# Designing a minibinder against a YdhG-like protein

The target is a YdhG-like domain-containing protein from the Terrabacteria group.

Target sequence: MEVDDYISSYPGEIQEILQEVRRRIHEAVPGAGEKTSYRIPTFTLDGKYFVYMAAWKKHLSVYPVPAGMEQELAPYLAAKGTLRFMFDKPIPYELIAEVAKRLAGNRR

Starting binder sequence: MKKKEFIRELKELLASLGLEVEEYEAGTLQIYRESDGEIEDIALVALESENGYYLFLPDENVFVEVYDPDVAYEKIKKYVNQ

This is the structural model for those sequences.
């Protein structure tokens, strides 16, 4: 299953959010690849995954949580390893991109 | 175990923990708790193939193969009680 197939299985409004998050991750992490590992979108750098995302009924979850961004991420922390972004609230695309960049740096 | 049977049995088992299970078209079971109008992500099961099921526990950040619903249930029970 491709990431496009995953996204297309969701309603159009959610598709737009997922595509923008996907685009922002690739912009923030030049050279990132993608696949659907275990049925969820997975972003890779040099063959190693660094961030997952999964769409739930009312929110997007992003895994894992990077260290060093505690103040910025506090409003979105759903669990020790989970960031949660509600679909019915503004999506902080720039913050998500920074999360991806931080996680990709941890893989180096 | 067949996908339909796995889902049905896991739903029954997880109900005793107050957990809901929803199947998504993407091939995932999304397991959550609803409390005070809030949804708490608990776990995700990837339905990779017939008899290929993988449990994701976000705080552990790993997928673990689960051959039957009792195994998935026990892992989730332990996880939510920690």
């Amino acid at each position: 299953m491709e990431v496009d197939d995953y996204i297309s299985s969701y309603p159009g409004e959610i598709q737009e959010i997922l595509q923008e998050v996907r685009r922002r991750i690739h912009e923030a992490v030049p050279g990132a690849g993608e696949k659907t590992s275990y049925r969820i979108p997975t972003f890779t750098l040099d063959g190693k995954y660094f961030v997952y995302m999964a769409a739930w009924k009312k929110h997007l979850s992003v895994y894992p949580v990077p260290a060093g961004m505690e103040q910025e991420l506090a409003p979105y922390l759903a669990a020790k390893g989970t960031l949660r972004f509600m679909f019915d609230k503004p999506i902080p695309y720039e913050l998500i991109a920074e999360v991806a960049k931080r996680l990709a740096g941890n893989r180096r | 175990m067949k996908k339909k049977e796995f889902i049905r049995e896991l739903k029954e088992l997880l109900a005793s923990l107050g957990l809901e299970v929803e199947e998504y078209e993407a091939g995932t079971l999304q397991i959550y708790r609803e409390s005070d109008g809030e949804i708490e992500d608990i776990a995700l099961v990837a339905l990779e193939s017939e008899n290929g099921y993988y449990l994701f526990l976000p705080d552990e950040n790993v997928f673990v193969e689960v051959y039957d619903p009792d195994v998935a249930y026990e892992k989730i029970k332990k996880y939510v009680n920690q």

All structures and binding changes described here are computational predictions, and none has been checked by measurement.

## G27D and E38Y

What do G27D and E38Y do to the starting binder?

Predicted affinity falls. Y38 on the binder's third strand gains a hydrogen bond to target R84, while D27, like the glycine, only grazes target R39. Nearby binder residues Y24, A26 and T28 lose contacts, which may outweigh the gain. The starting binder remains the template, meaning the best design so far, on which each mutant is built and judged.

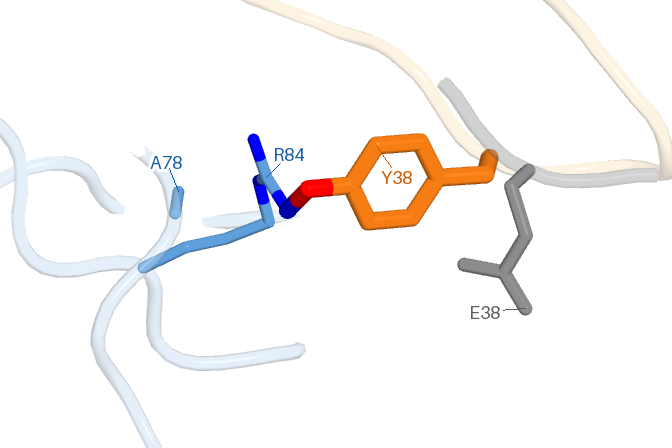
E38Y near target A78 and R84, with the old side chain gray, the new one orange and target residues blue. Throughout, dashed lines are the polar contacts of just the one model drawn; some don't hold up in repeat predictions, and the text doesn't count them.

## A46G and E48A

How does the binder respond to the smaller residues of A46G and E48A?

It is expected to be a weaker binder. A46 rests against target Y38 and R39, which glycine hardly reaches. In the adjoining loop, E48A gives up a salt bridge to R39 and hydrogen bonds with both residues. Either loss could matter, and the template stays.

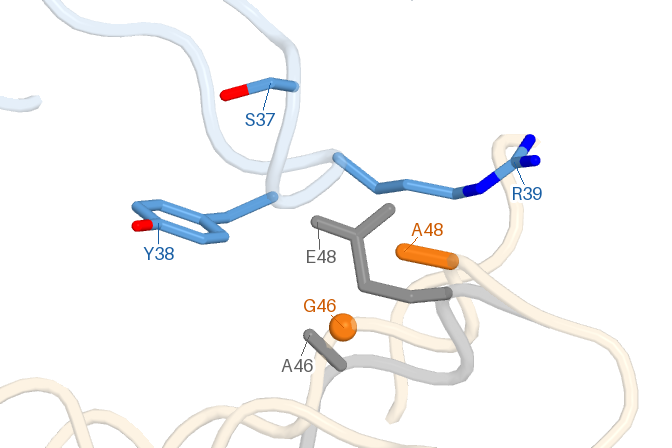
A46G and E48A beside target S37, Y38 and R39.

## S35E and D59A

What follows from pairing S35E with D59A?

Predicted affinity rises, and this mutant becomes the template. Position 35 stays off the interface. Loop residue A59 still touches target K80 but lacks the aspartate's hydrogen bonds to the K80 and G81 backbone. Elsewhere, binder I39 meets target H59 and binder Q82 bonds to K80. These new contacts may help, though neither substitution can be credited alone.

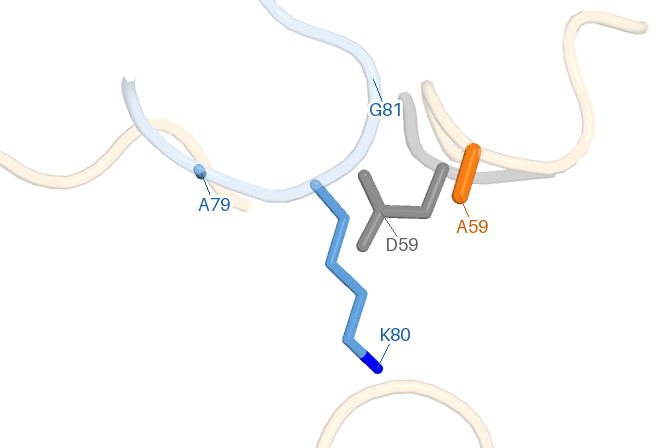
D59A beside target A79, K80 and G81.

## E40D and Y54K

Where do E40D and Y54K leave the binder?

Predicted affinity decreases, so the template is unchanged. On the third strand, D40 exchanges the glutamate's contact with target A79 for a salt bridge to R84. On the fourth, K54 still touches target Y38, but a flexible, charged chain may suit that ring less well than tyrosine does. Binder E48 also loses its hydrogen bond to the Y38 backbone.

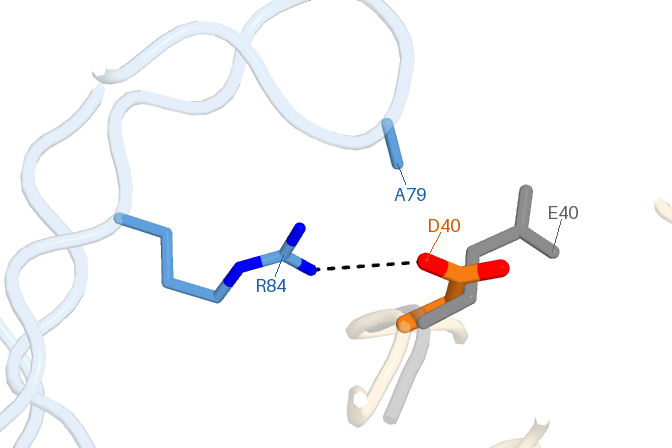
E40D with target A79 and R84.

## I39P and Y79F

What is the effect of I39P together with Y79F?

Predicted affinity falls sharply, and the template stays. P39 preserves the isoleucine's contact with target H59 and its backbone hydrogen bond to R84. In the binder's second helix, however, F79 loses the tyrosine's hold on target K80, and binder Q82 lets go too. That loss is the more visible explanation.

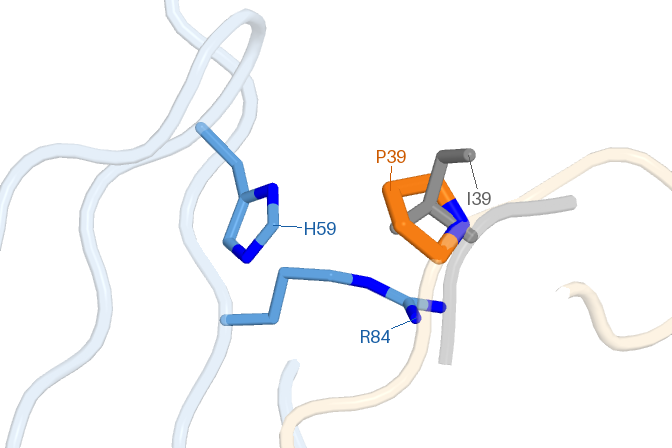
I39P with target H59 and R84.

## I39P and E40D

And if I39P is combined with E40D?

Predicted affinity increases greatly, making this the new template. P39 now touches target M86 as well as H59. D40 forms the salt bridge to R84 while also touching A79 and hydrogen bonding to its backbone. Proline may stiffen the strand so that the short acid is well placed. Both substitutions appeared in mutants with lower predicted affinity, so either they work together or Y54K and Y79F caused those declines.

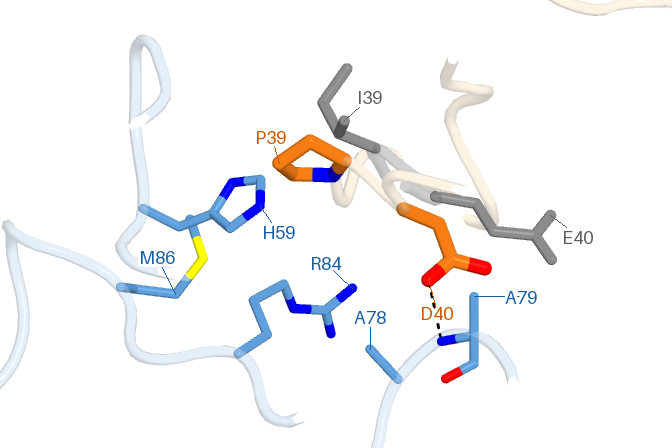
I39P and E40D among target H59, A78, A79, R84 and M86.

## D40P and F63Y

What happens with D40P and F63Y?

This is expected to be a much weaker binder, with no reliably modelled complex, and the template stands. Proline cannot supply the charge that D40 offers target R84. Loop residue F63 normally nestles among target Y38, I40 and Y52, where an added hydroxyl might fit poorly. Both explanations are tentative.

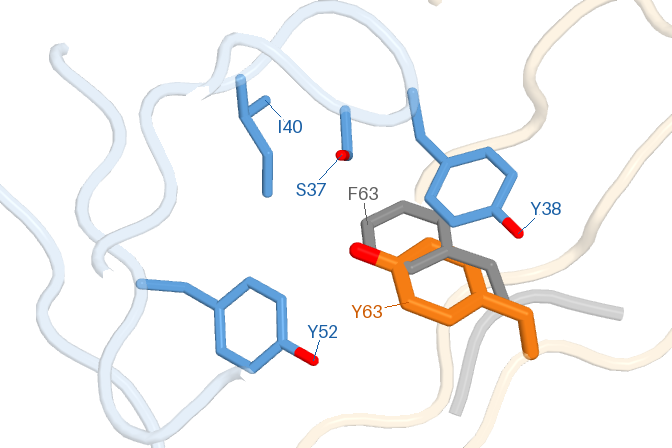
F63Y near target S37, Y38, I40 and Y52.

## I42V and L44F

How do the hydrophobic substitutions I42V and L44F compare with the template?

Predicted affinity is about the same, so neither is adopted. Position 42 only brushes target A79 with either side chain. F44 keeps the leucine's contacts with target I40 and W56 and adds Y63, but binder F63 loses touch with I40. The ring seems to fit this hydrophobic patch without a net benefit.

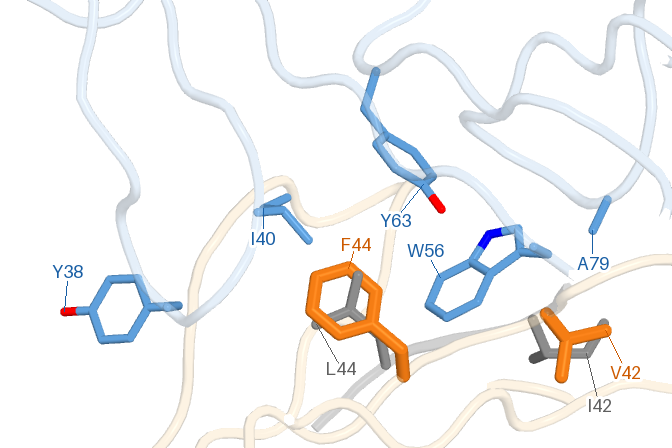
L44F and I42V with target Y38, I40, W56, Y63 and A79.

## K4E and F63H

What comes of K4E with F63H?

Predicted affinity drops steeply, leaving the template in place. Position 4, in the first helix, stays clear of the target. H63 keeps target Y38 but loses I40 and Y52, which suggests that a smaller, more polar ring fills this site poorly.

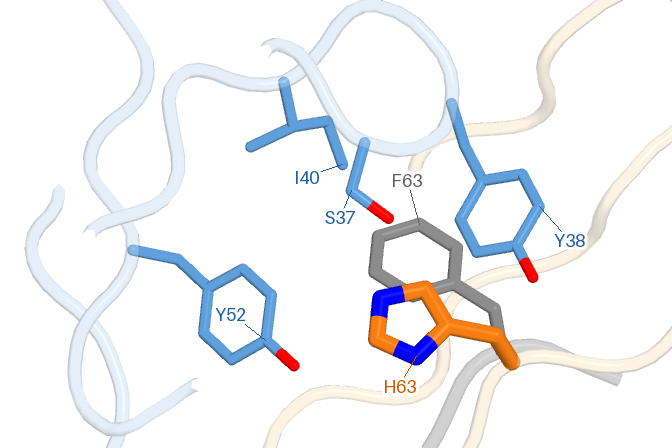
F63H near target S37, Y38, I40 and Y52.

## L44F and L57I

How does L44F fare alongside L57I?

Predicted affinity falls a long way, the binding arrangement becomes uncertain, and the template is kept. L44F was tolerated with I42V, so suspicion rests on L57I or the combination. L57 has no consistent target contact, but a β-branched replacement might disturb the loop next to binder F56 and P58, which both touch target Y63.

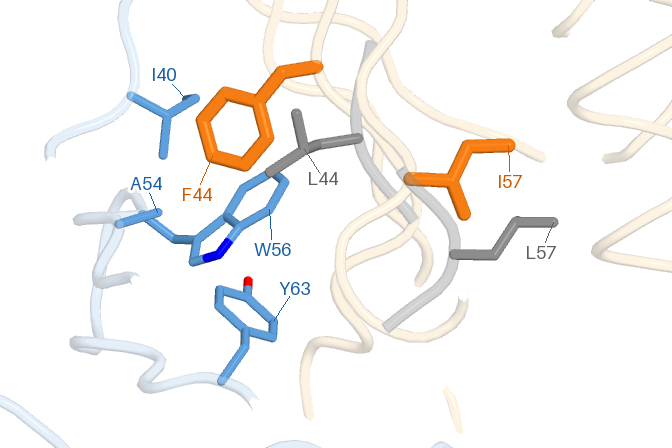
L44F and L57I with target I40, A54, W56 and Y63.

## L47F and F56R

What do L47F and F56R change?

The mutant is expected to be a far weaker binder and is set aside. F47 gains a backbone hydrogen bond to target R39, but binder E48 loses its salt bridge there. On the fourth strand, F56 lies against target Y52 and Y63, whereas arginine keeps only Y52. A charged chain is probably a poor stand-in among these rings.

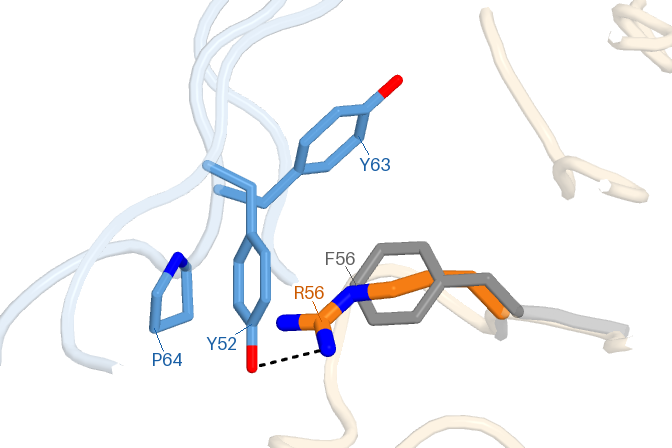
F56R beside target Y52, Y63 and P64.

## P39G and A46V

What is the result of P39G plus A46V?

Predicted affinity decreases greatly, and the template holds. G39 retains the backbone hydrogen bond to target R84 but loses H59 and M86, and it may loosen the strand. V46 touches target Y38 and R39 just as alanine does, so the visible damage is mainly at position 39, although crowding by valine is possible.

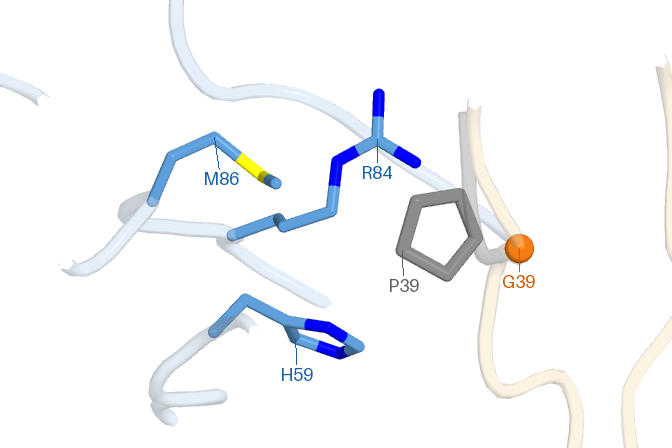
P39G with target H59, R84 and M86.

## L47E and N61L

How do the loop substitutions L47E and N61L play out?

Predicted affinity falls markedly, and both are dropped. E47, like leucine, only skims target R39. L61 adds target Y52 and Y63 to the asparagine's contact with P64, yet binder Y24 and A26 lose contacts elsewhere. The local contacts do not explain the decline.

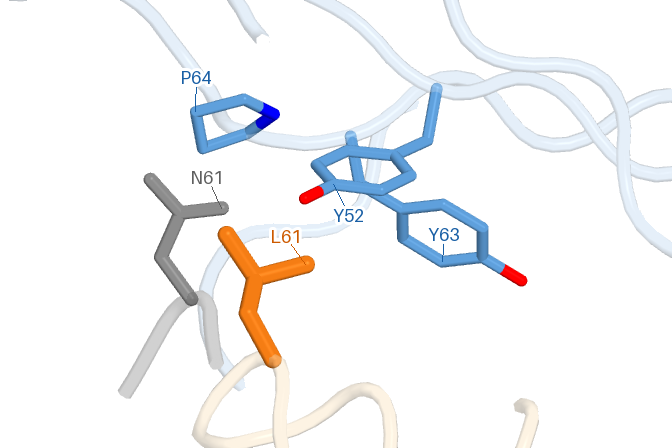
N61L beside target Y52, Y63 and P64.

## T28L and F63E

What happens when T28L accompanies F63E?

A much weaker binder is expected, with no dependable model of the complex, so the template remains. T28 on the second strand touches target R39 and W56, where leucine may be too bulky. F63E replaces a ring that sat among target Y38, I40 and Y52 with a charge, which is likely costly.

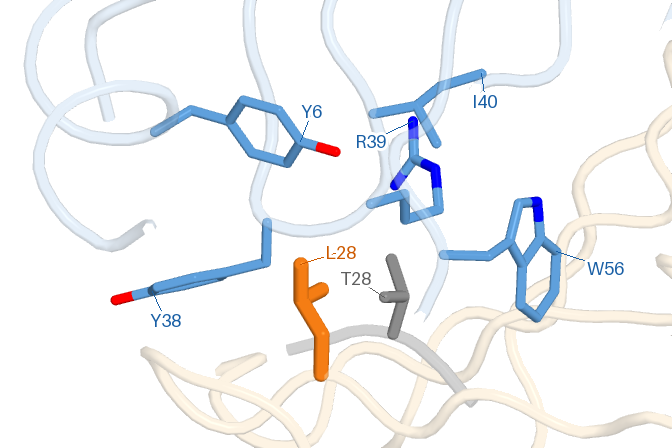
T28L with target Y6, Y38, R39, I40 and W56.

## L44K and Y79V

What is the outcome of L44K with Y79V?

Predicted affinity decreases sharply, and the template is retained. K44 keeps target I40 but loses W56, bringing charge to a hydrophobic patch. V79 loses the tyrosine's contact and hydrogen bonds with target K80. As with Y79F, the decline fits a role for tyrosine here without proving it.

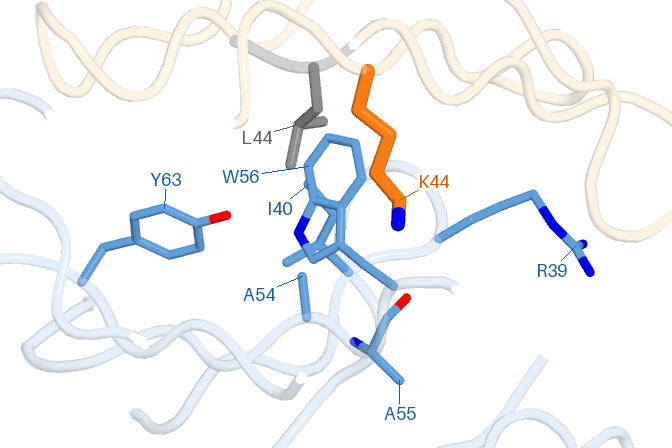
L44K among target R39, I40, A54, A55, W56 and Y63.

## Q30M and A46R

How does the binder take Q30M and A46R?

Its predicted affinity falls heavily, so neither carries forward. M30 on the second strand preserves the glutamine's contact with target W56. R46 scarcely reaches target Y38 and R39, perhaps because it is too large and is repelled by R39. Glycine and valine here also accompanied declines, each with another substitution.

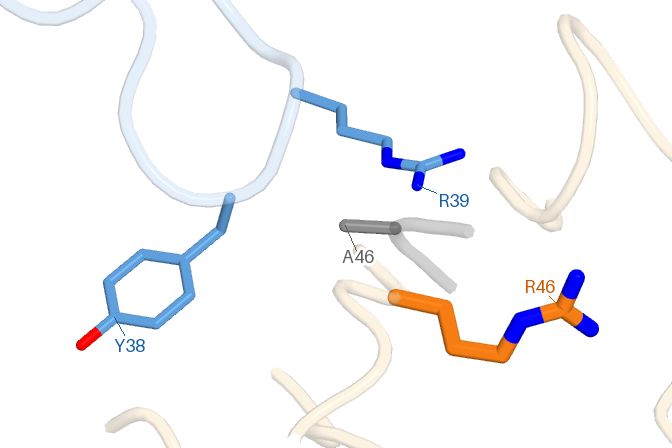
A46R beside target Y38 and R39.

## P39I and D41E

What do P39I and D41E do together?

The mutant is expected to be a much weaker binder, and the template stays. I39 loses target M86, and binder D40 no longer rests against target A79. D41 hydrogen bonds to target W56, H59, S61 and Y63, while the longer glutamate misses H59. The network may need aspartate's shorter reach, but the two effects cannot be separated.

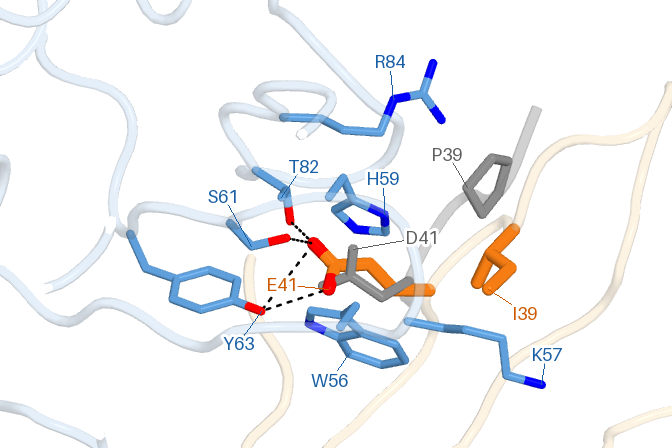
D41E and P39I with target W56, K57, H59, S61, Y63, T82 and R84.

## What this target wants from a binder

The best design carries S35E, I39P, E40D and D59A. Its interface is confidently modelled, and its predicted affinity is far above that of the starting binder.

Final binder sequence: MKKKEFIRELKELLASLGLEVEEYEAGTLQIYREEDGEPDDIALVALESENGYYLFLPAENVFVEVYDPDVAYEKIKKYVNQ

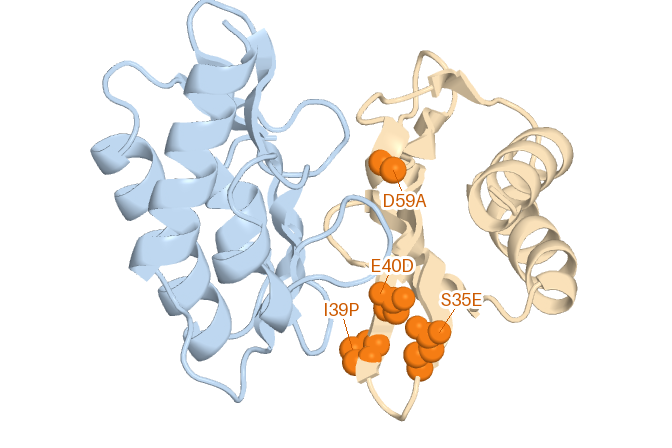
The final complex, with the target pale blue, the binder pale orange and side chains that differ from the start as orange spheres.

The predictions favor proline followed by two short acids on the binder's third strand: P39 against target H59 and M86, D40 paired with R84, and D41 bonded to W56, H59, S61 and Y63. Beside them, they favor a hydrophobic surface, with leucine or phenylalanine at 44, alanine at 46, and aromatic Y54, F56 and F63 covering target Y38, I40, Y52 and Y63. Around the edges, binder E48 pairs with target R39, E22 and Y24 meet K57, and Y79 and A59 meet K80.

The predictions disfavor charge at binder positions 44, 46, 54, 56 and 63, more polar rings at 63, and the loss of P39 or Y79. Extra contacts at one position do not guarantee higher predicted affinity. Because every mutant carries two substitutions, each single-position preference remains an inference.